Engineer: The target is a DUF6894 domain-containing protein from Shinella: MPKFYFHVRTAFTFHRDLEGSVLATMDMARQQAVAAAREILSHSVARGQTIDGRSFEIVNEDGVILEIISFMSAIRRG

The starting binder is a nanobody, numbered sequentially along its chain: QVQLVESGGGLVQVGGSLRLSCVVSGSISQIYIIGWYRQAPGKRREMVADIDLFGDANYAGSVKGRFTISRDNAKKTSYLQMNNVKPEDTGVYYCRLGSFGSYWGQGTQVTVSS

Where do they meet?

Analyst: The site combines a target helix face running from Gln32 to Arg47, strand residues Phe6, Val8 and Phe56, and loop residues including His15, Asp17, Gln49 and Thr50. All three binder CDR loops take part. Every structure and change in binding here is computed, not measured.

Engineer: What happens with I28V and F100M?

Analyst: Binder Ile28 in CDR1 grazes target Glu19, while Phe100 in CDR3 rests on Gln32 and Ala36. The predicted effect is neutral, so the starting design remains the current lead. Val28 is just as peripheral, and Met100 keeps Gln32 but loses Ala36, a contact that seems dispensable here.

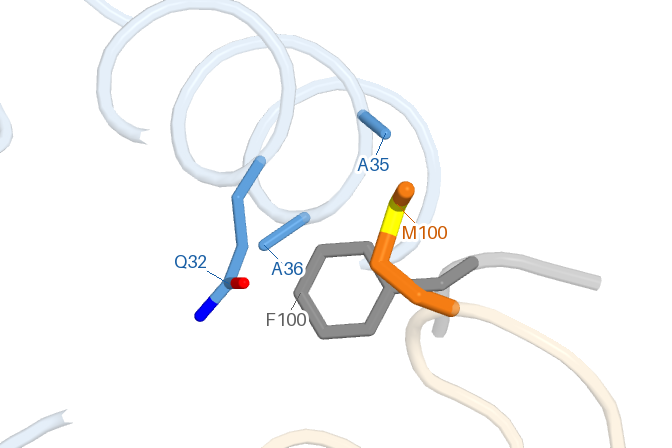
F100M beside target Gln32, Ala35 and Ala36, with the old side chain gray, the new one orange and target residues blue. Only one of the repeated predictions is pictured each time, with dashes for its possible hydrogen bonds; the discussion ignores those that don't recur across predictions.

Engineer: And R96K with G98Y, in CDR3?

Analyst: Binder Arg96 has no lasting target contact, and Gly98 only brushes target Glu39. The modelled interaction gets much stronger, and this variant becomes the current lead. Tyr98 lies against helix residues Ala36 and Glu39, and binder Phe100 gains target Phe6. A ring covering surface that glycine leaves bare is the likely reason, although Lys96, also out of contact, could contribute indirectly.

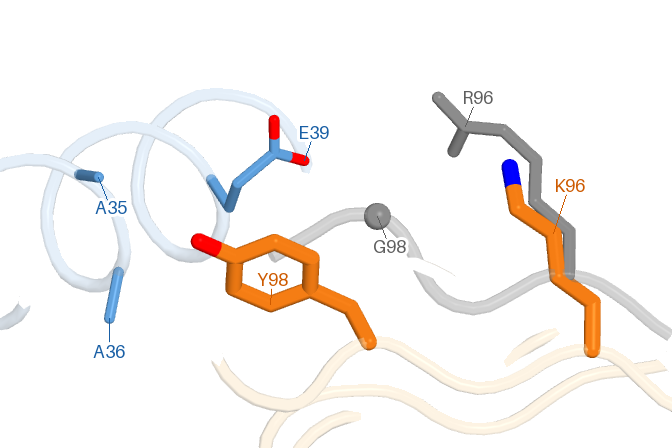
G98Y and R96K, with target Ala35, Ala36 and Glu39.

Engineer: How about Q30L and N58F?

Analyst: Binder Gln30 in CDR1 hydrogen-bonds to the backbone of target Phe6 and touches Asp17. Asn58 in CDR2 hydrogen-bonds to target His43 and touches Arg47. The predicted effect is positive, so both mutations join the current lead. Leu30 nestles against Val8, His15, Arg16 and Asp17, Phe58 leans on Arg47, and binder Asp50 gains a salt bridge to that arginine. Nonpolar packing may outweigh the lost hydrogen bonds, but neither mutation can take sole credit.

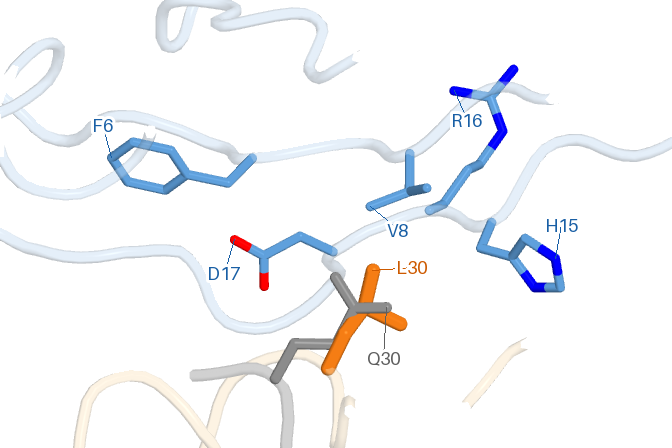
Q30L among target Phe6, Val8, His15, Arg16 and Asp17.

Engineer: What does S29D do?

Analyst: Binder Ser29 hydrogen-bonds to target Asp17. The modelled interaction is essentially unchanged, and the current lead stays. Asp29 touches Asp17 and Gly20 and hydrogen-bonds to Ser21, which perhaps offsets placing two negative charges close together.

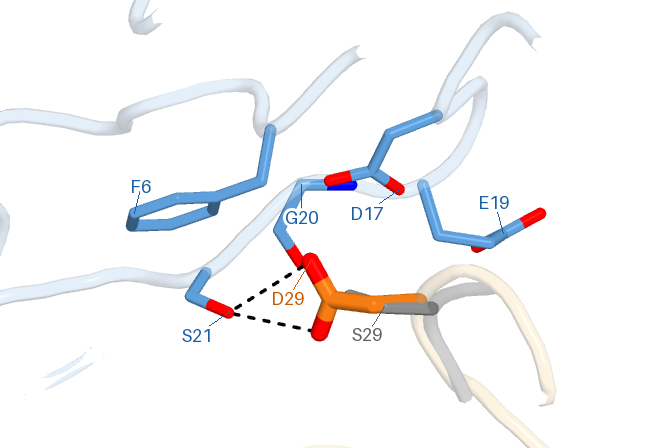
S29D near target Asp17, Gly20 and Ser21.

Engineer: Suppose F58D comes with Y98G?

Analyst: Binder Phe58 rests on target Arg47, and Tyr98 on Ala36 and Glu39. The predicted effect is strongly negative, so neither is kept. Asp58 still touches Arg47, but Gly98 hardly reaches the helix. Lost ring packing probably explains it, with the share of each position unresolved.

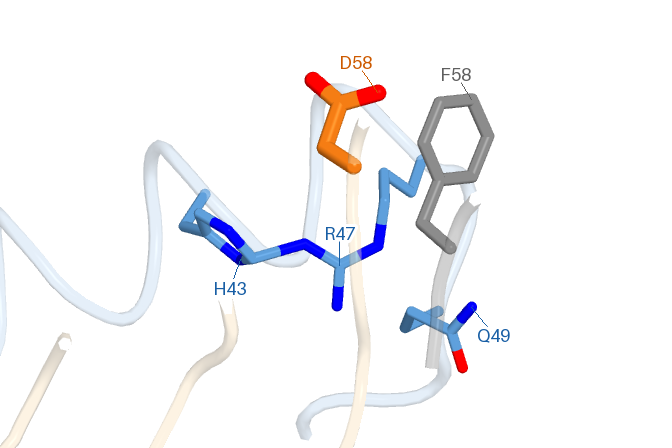
F58D with target His43, Arg47 and Gln49.

Engineer: What about S29Y and F54Y?

Analyst: Binder Ser29 has its bond to target Asp17, and Phe54 in CDR2 contacts target Val8, Thr10 and Arg54. The modelled interaction gets much weaker, and both are dropped. Tyr29 loses the bond and merely skims Glu19. Tyr54 trades Val8 for Thr13 and His15, while binder Asp56 loses its salt bridge to target Arg54. Either the bulk at 29 or the added hydroxyl at 54 could be responsible.

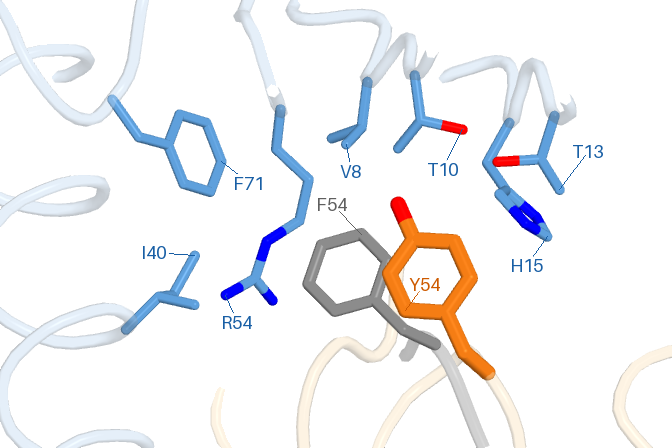
F54Y with target Val8, Thr10, Thr13, His15 and Arg54.

Engineer: And Y98G together with F100S?

Analyst: Binder Tyr98 covers target Ala36 and Glu39, and Phe100 meets Phe6, Gln32 and Ala36. Here the predicted effect is negative by a wide margin, leaving the current lead in place. Both replacements only graze Glu39, so CDR3 appears to lose most of its hold on the helix.

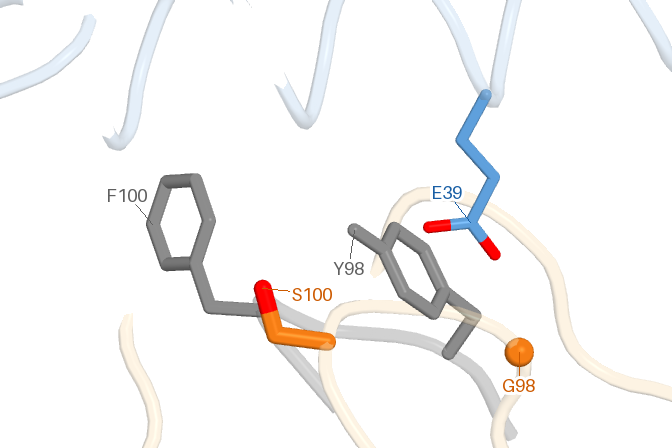
F100S and Y98G near target Glu39, with the old binder laid onto the new pose.

Engineer: How do I33L and Y98A fare?

Analyst: Binder Ile33 in CDR1 touches target His43, and Tyr98 lies on Ala36 and Glu39. The modelled interaction gets weaker, so the pair is set aside. Leu33 keeps His43 and adds Glu39, but Ala98 makes little contact, and binder Leu30 slips off His15 and Arg16. A methyl group is probably a poor substitute for the ring, though Leu33 may share the cost.

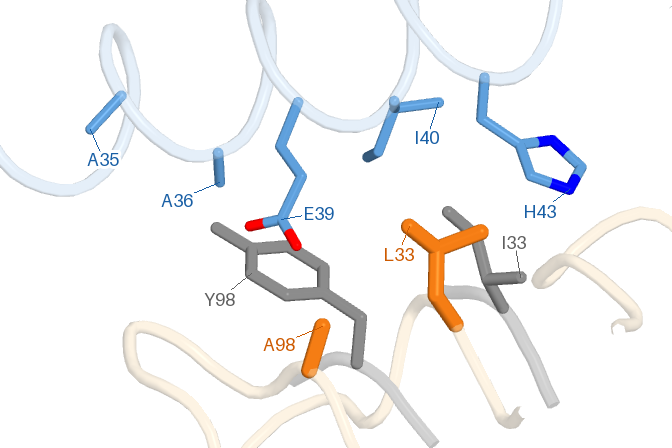
I33L and Y98A with target Ala36, Glu39, Ile40 and His43.

Engineer: What of F58Y alone?

Analyst: Binder Phe58 sits against target Arg47. The predicted effect is neutral, and phenylalanine stays. Tyr58 makes the same contact, suggesting that either ring suits the arginine and the hydroxyl adds little.

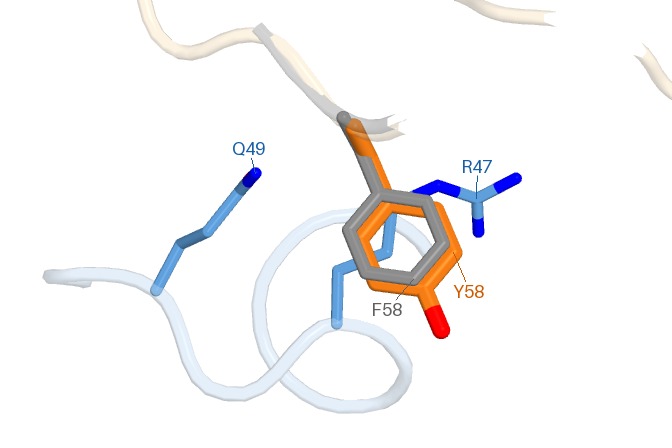
F58Y beside target Arg47 and Gln49.

Engineer: And L30F?

Analyst: Binder Leu30 fits among target Val8, His15, Arg16 and Asp17. The modelled interaction gets far weaker, so leucine remains. Phe30 keeps the loop contacts but loses Val8. Shape seems to matter as well as hydrophobicity: a rigid, flat ring may not settle where a branched chain does.

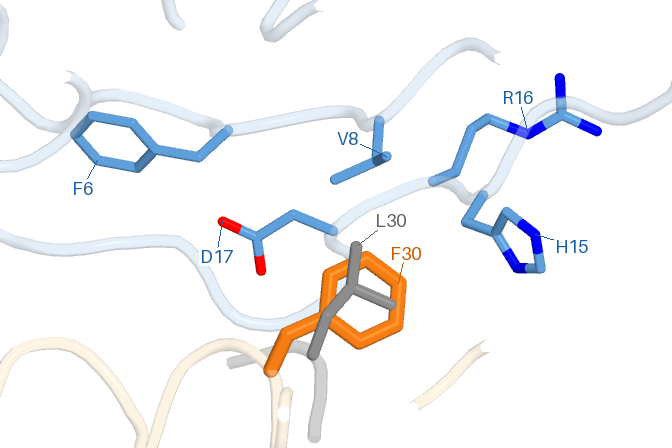
L30F with target Val8, His15, Arg16 and Asp17.

Engineer: What happens with Y98R?

Analyst: Binder Tyr98 spans target Ala36 and Glu39. The predicted effect is sharply negative, and the current lead holds. Arg98 forms a salt bridge with Glu39 but leaves Ala36. Charge pairing carries a cost in displaced water, and here it apparently cannot replace the ring's packing.

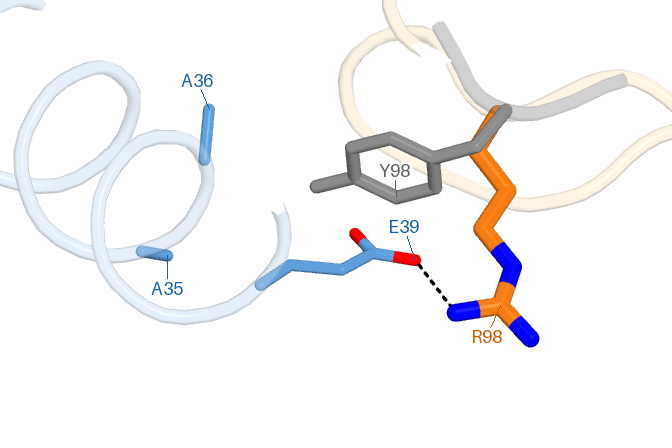
Y98R against target Ala35, Ala36 and Glu39.

Engineer: How about I28T with F58L?

Analyst: Binder Ile28 is at the fringe, by target Glu19, and Phe58 is on Arg47. The modelled interaction gets weaker, so neither carries forward. Both replacements keep the same partners, and the contacts don't explain the loss. Leucine may cover the arginine's flat end less well than a ring, but Thr28 could also matter.

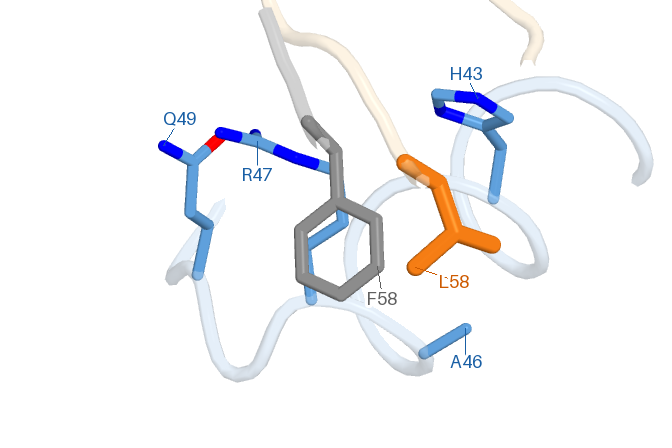
F58L with target His43, Ala46, Arg47 and Gln49.

Engineer: What does D56Q do?

Analyst: Binder Asp56 in CDR2 touches target Gln49 and forms a salt bridge with target Arg54. The predicted effect is positive, making this variant the current lead. Gln56 gives up the bridge, keeps Gln49 and hydrogen-bonds to Thr50, including its backbone. A neutral amide may suit this polar loop better than a charge does.

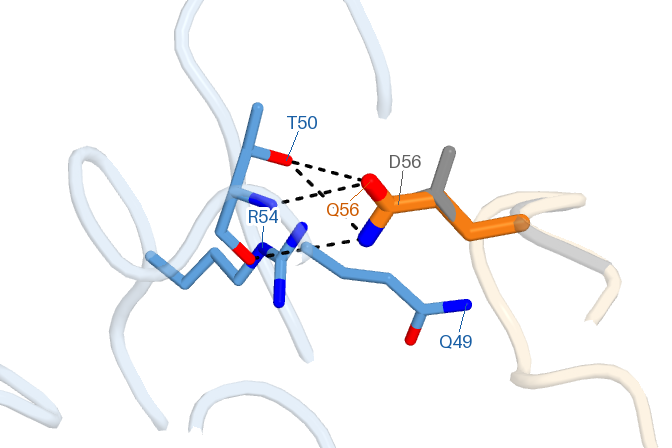
D56Q with target Gln49, Thr50 and Arg54.

Engineer: And F54L with F58D?

Analyst: Binder Phe54 contacts target Val8, Thr10 and Arg54, while Phe58 lies on Arg47. The modelled interaction gets weaker, and both rings are retained. Leu54 reaches only Thr10, and Asp58 forms a salt bridge with Arg47. The new charge pair seemingly fails to repay the lost packing, though the mutations can't be separated.

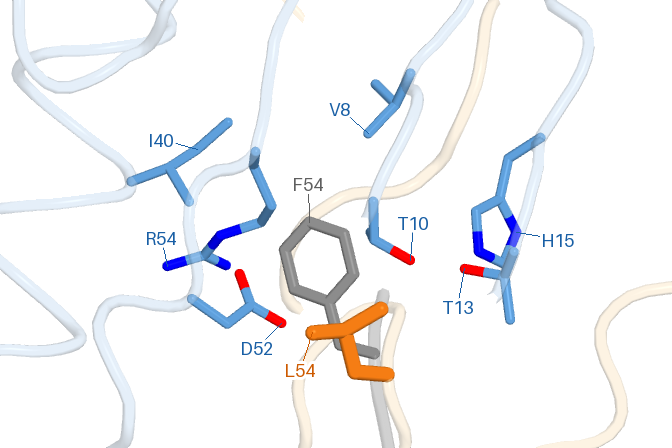
F54L with target Val8, Thr10, His15 and Arg54.

Engineer: What about S27H and Q56N?

Analyst: Binder Ser27 in CDR1 hydrogen-bonds to target Glu19, and Gln56 engages Gln49 and Thr50. There is no appreciable predicted effect, so the current lead stands. His27 keeps the Glu19 bond, while the shorter Asn56 touches only Gln49. Unless His27 compensates, shedding the charge at 56 may matter more than bonding to Thr50.

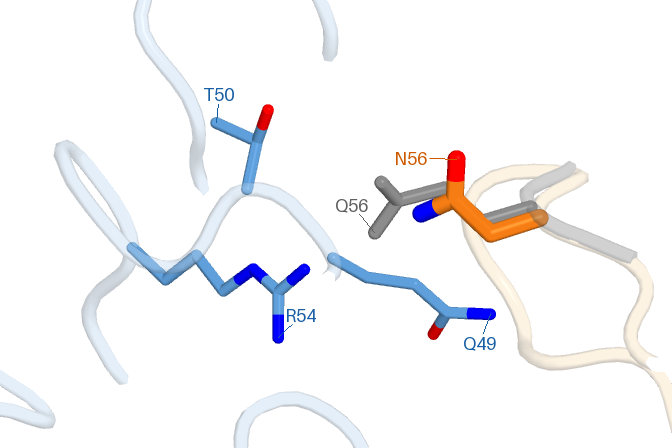
Q56N with target Gln49, Thr50 and Arg54.

Engineer: Suppose L30S is paired with Y98S?

Analyst: Binder Leu30 packs between target Val8 and the His15 to Asp17 stretch, and Tyr98 covers Ala36 and Glu39. The modelled interaction gets much weaker, and the variant is discarded. Ser30 makes only glancing contacts, and Ser98 hydrogen-bonds to Glu39. Small polar groups probably leave both patches poorly covered.

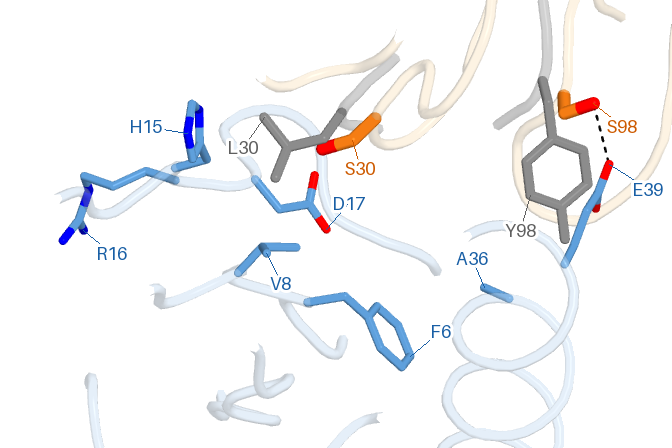
L30S and Y98S with target Val8, His15, Arg16, Asp17, Ala36 and Glu39.

Engineer: And Y98W?

Analyst: Binder Tyr98 rests on target Ala36 and Glu39. The predicted effect is negative, so tyrosine stays. Trp98 touches the same residues, leaving the contacts uninformative, though its larger ring system may fit less well. The loss is milder than with arginine, consistent with a preference for aromatics.

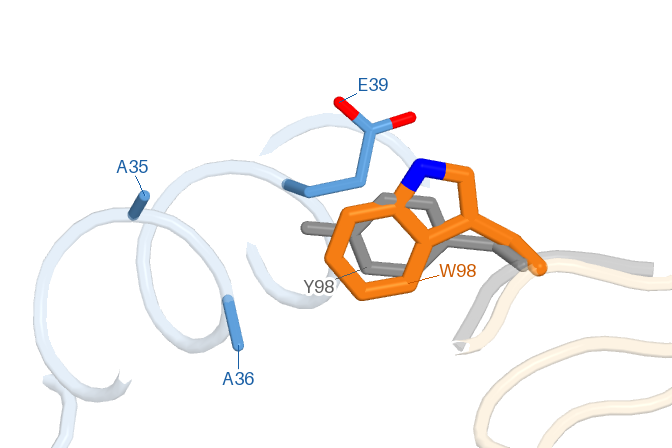
Y98W with target Ala35, Ala36 and Glu39.

Engineer: Which design is best overall?

Analyst: The one carrying Q30L, D56Q, N58F, R96K and G98Y. Its modelled interaction is much stronger than the starting design's, and its interface is predicted with confidence: QVQLVESGGGLVQVGGSLRLSCVVSGSISLIYIIGWYRQAPGKRREMVADIDLFGQAFYAGSVKGRFTISRDNAKKTSYLQMNNVKPEDTGVYYCKLYSFGSYWGQGTQVTVSS

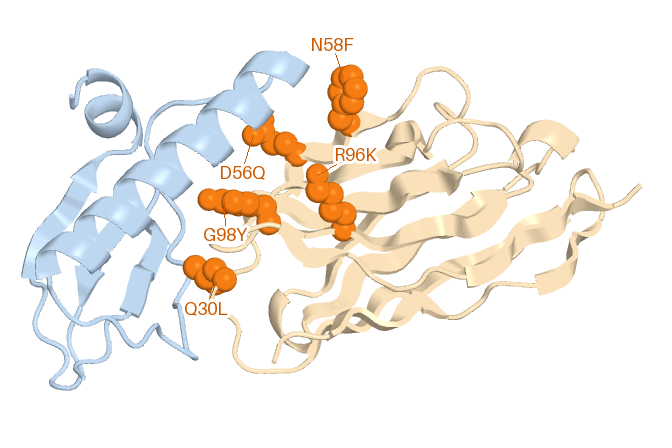
The whole final complex, with the target pale blue, the binder pale orange and side chains that differ from the start as orange spheres.

Engineer: So what does this target want from a binder?

Analyst: The predictions favor well-fitted packing. The clearest preferences are binder Tyr98 over target Ala36 and Glu39, and binder Leu30 between target Val8 and the His15 to Asp17 loop. They also favor a neutral amide at 56, near target Gln49, and phenylalanine or tyrosine at 58, against target Arg47.

Binder Phe54 by target Val8 and Phe100 by Phe6 look worth keeping, although both change only in paired variants and methionine at 100 is tolerated in the starting design. Binder Tyr32, Asp50 and Leu53 supply further contacts, but their preferences are untested.

The predictions argue against small side chains at 30 and 98, and against going larger with Phe30 or Trp98. They also discourage trading a ring for a salt bridge, even where target Glu39 or Arg47 offers an opposite charge.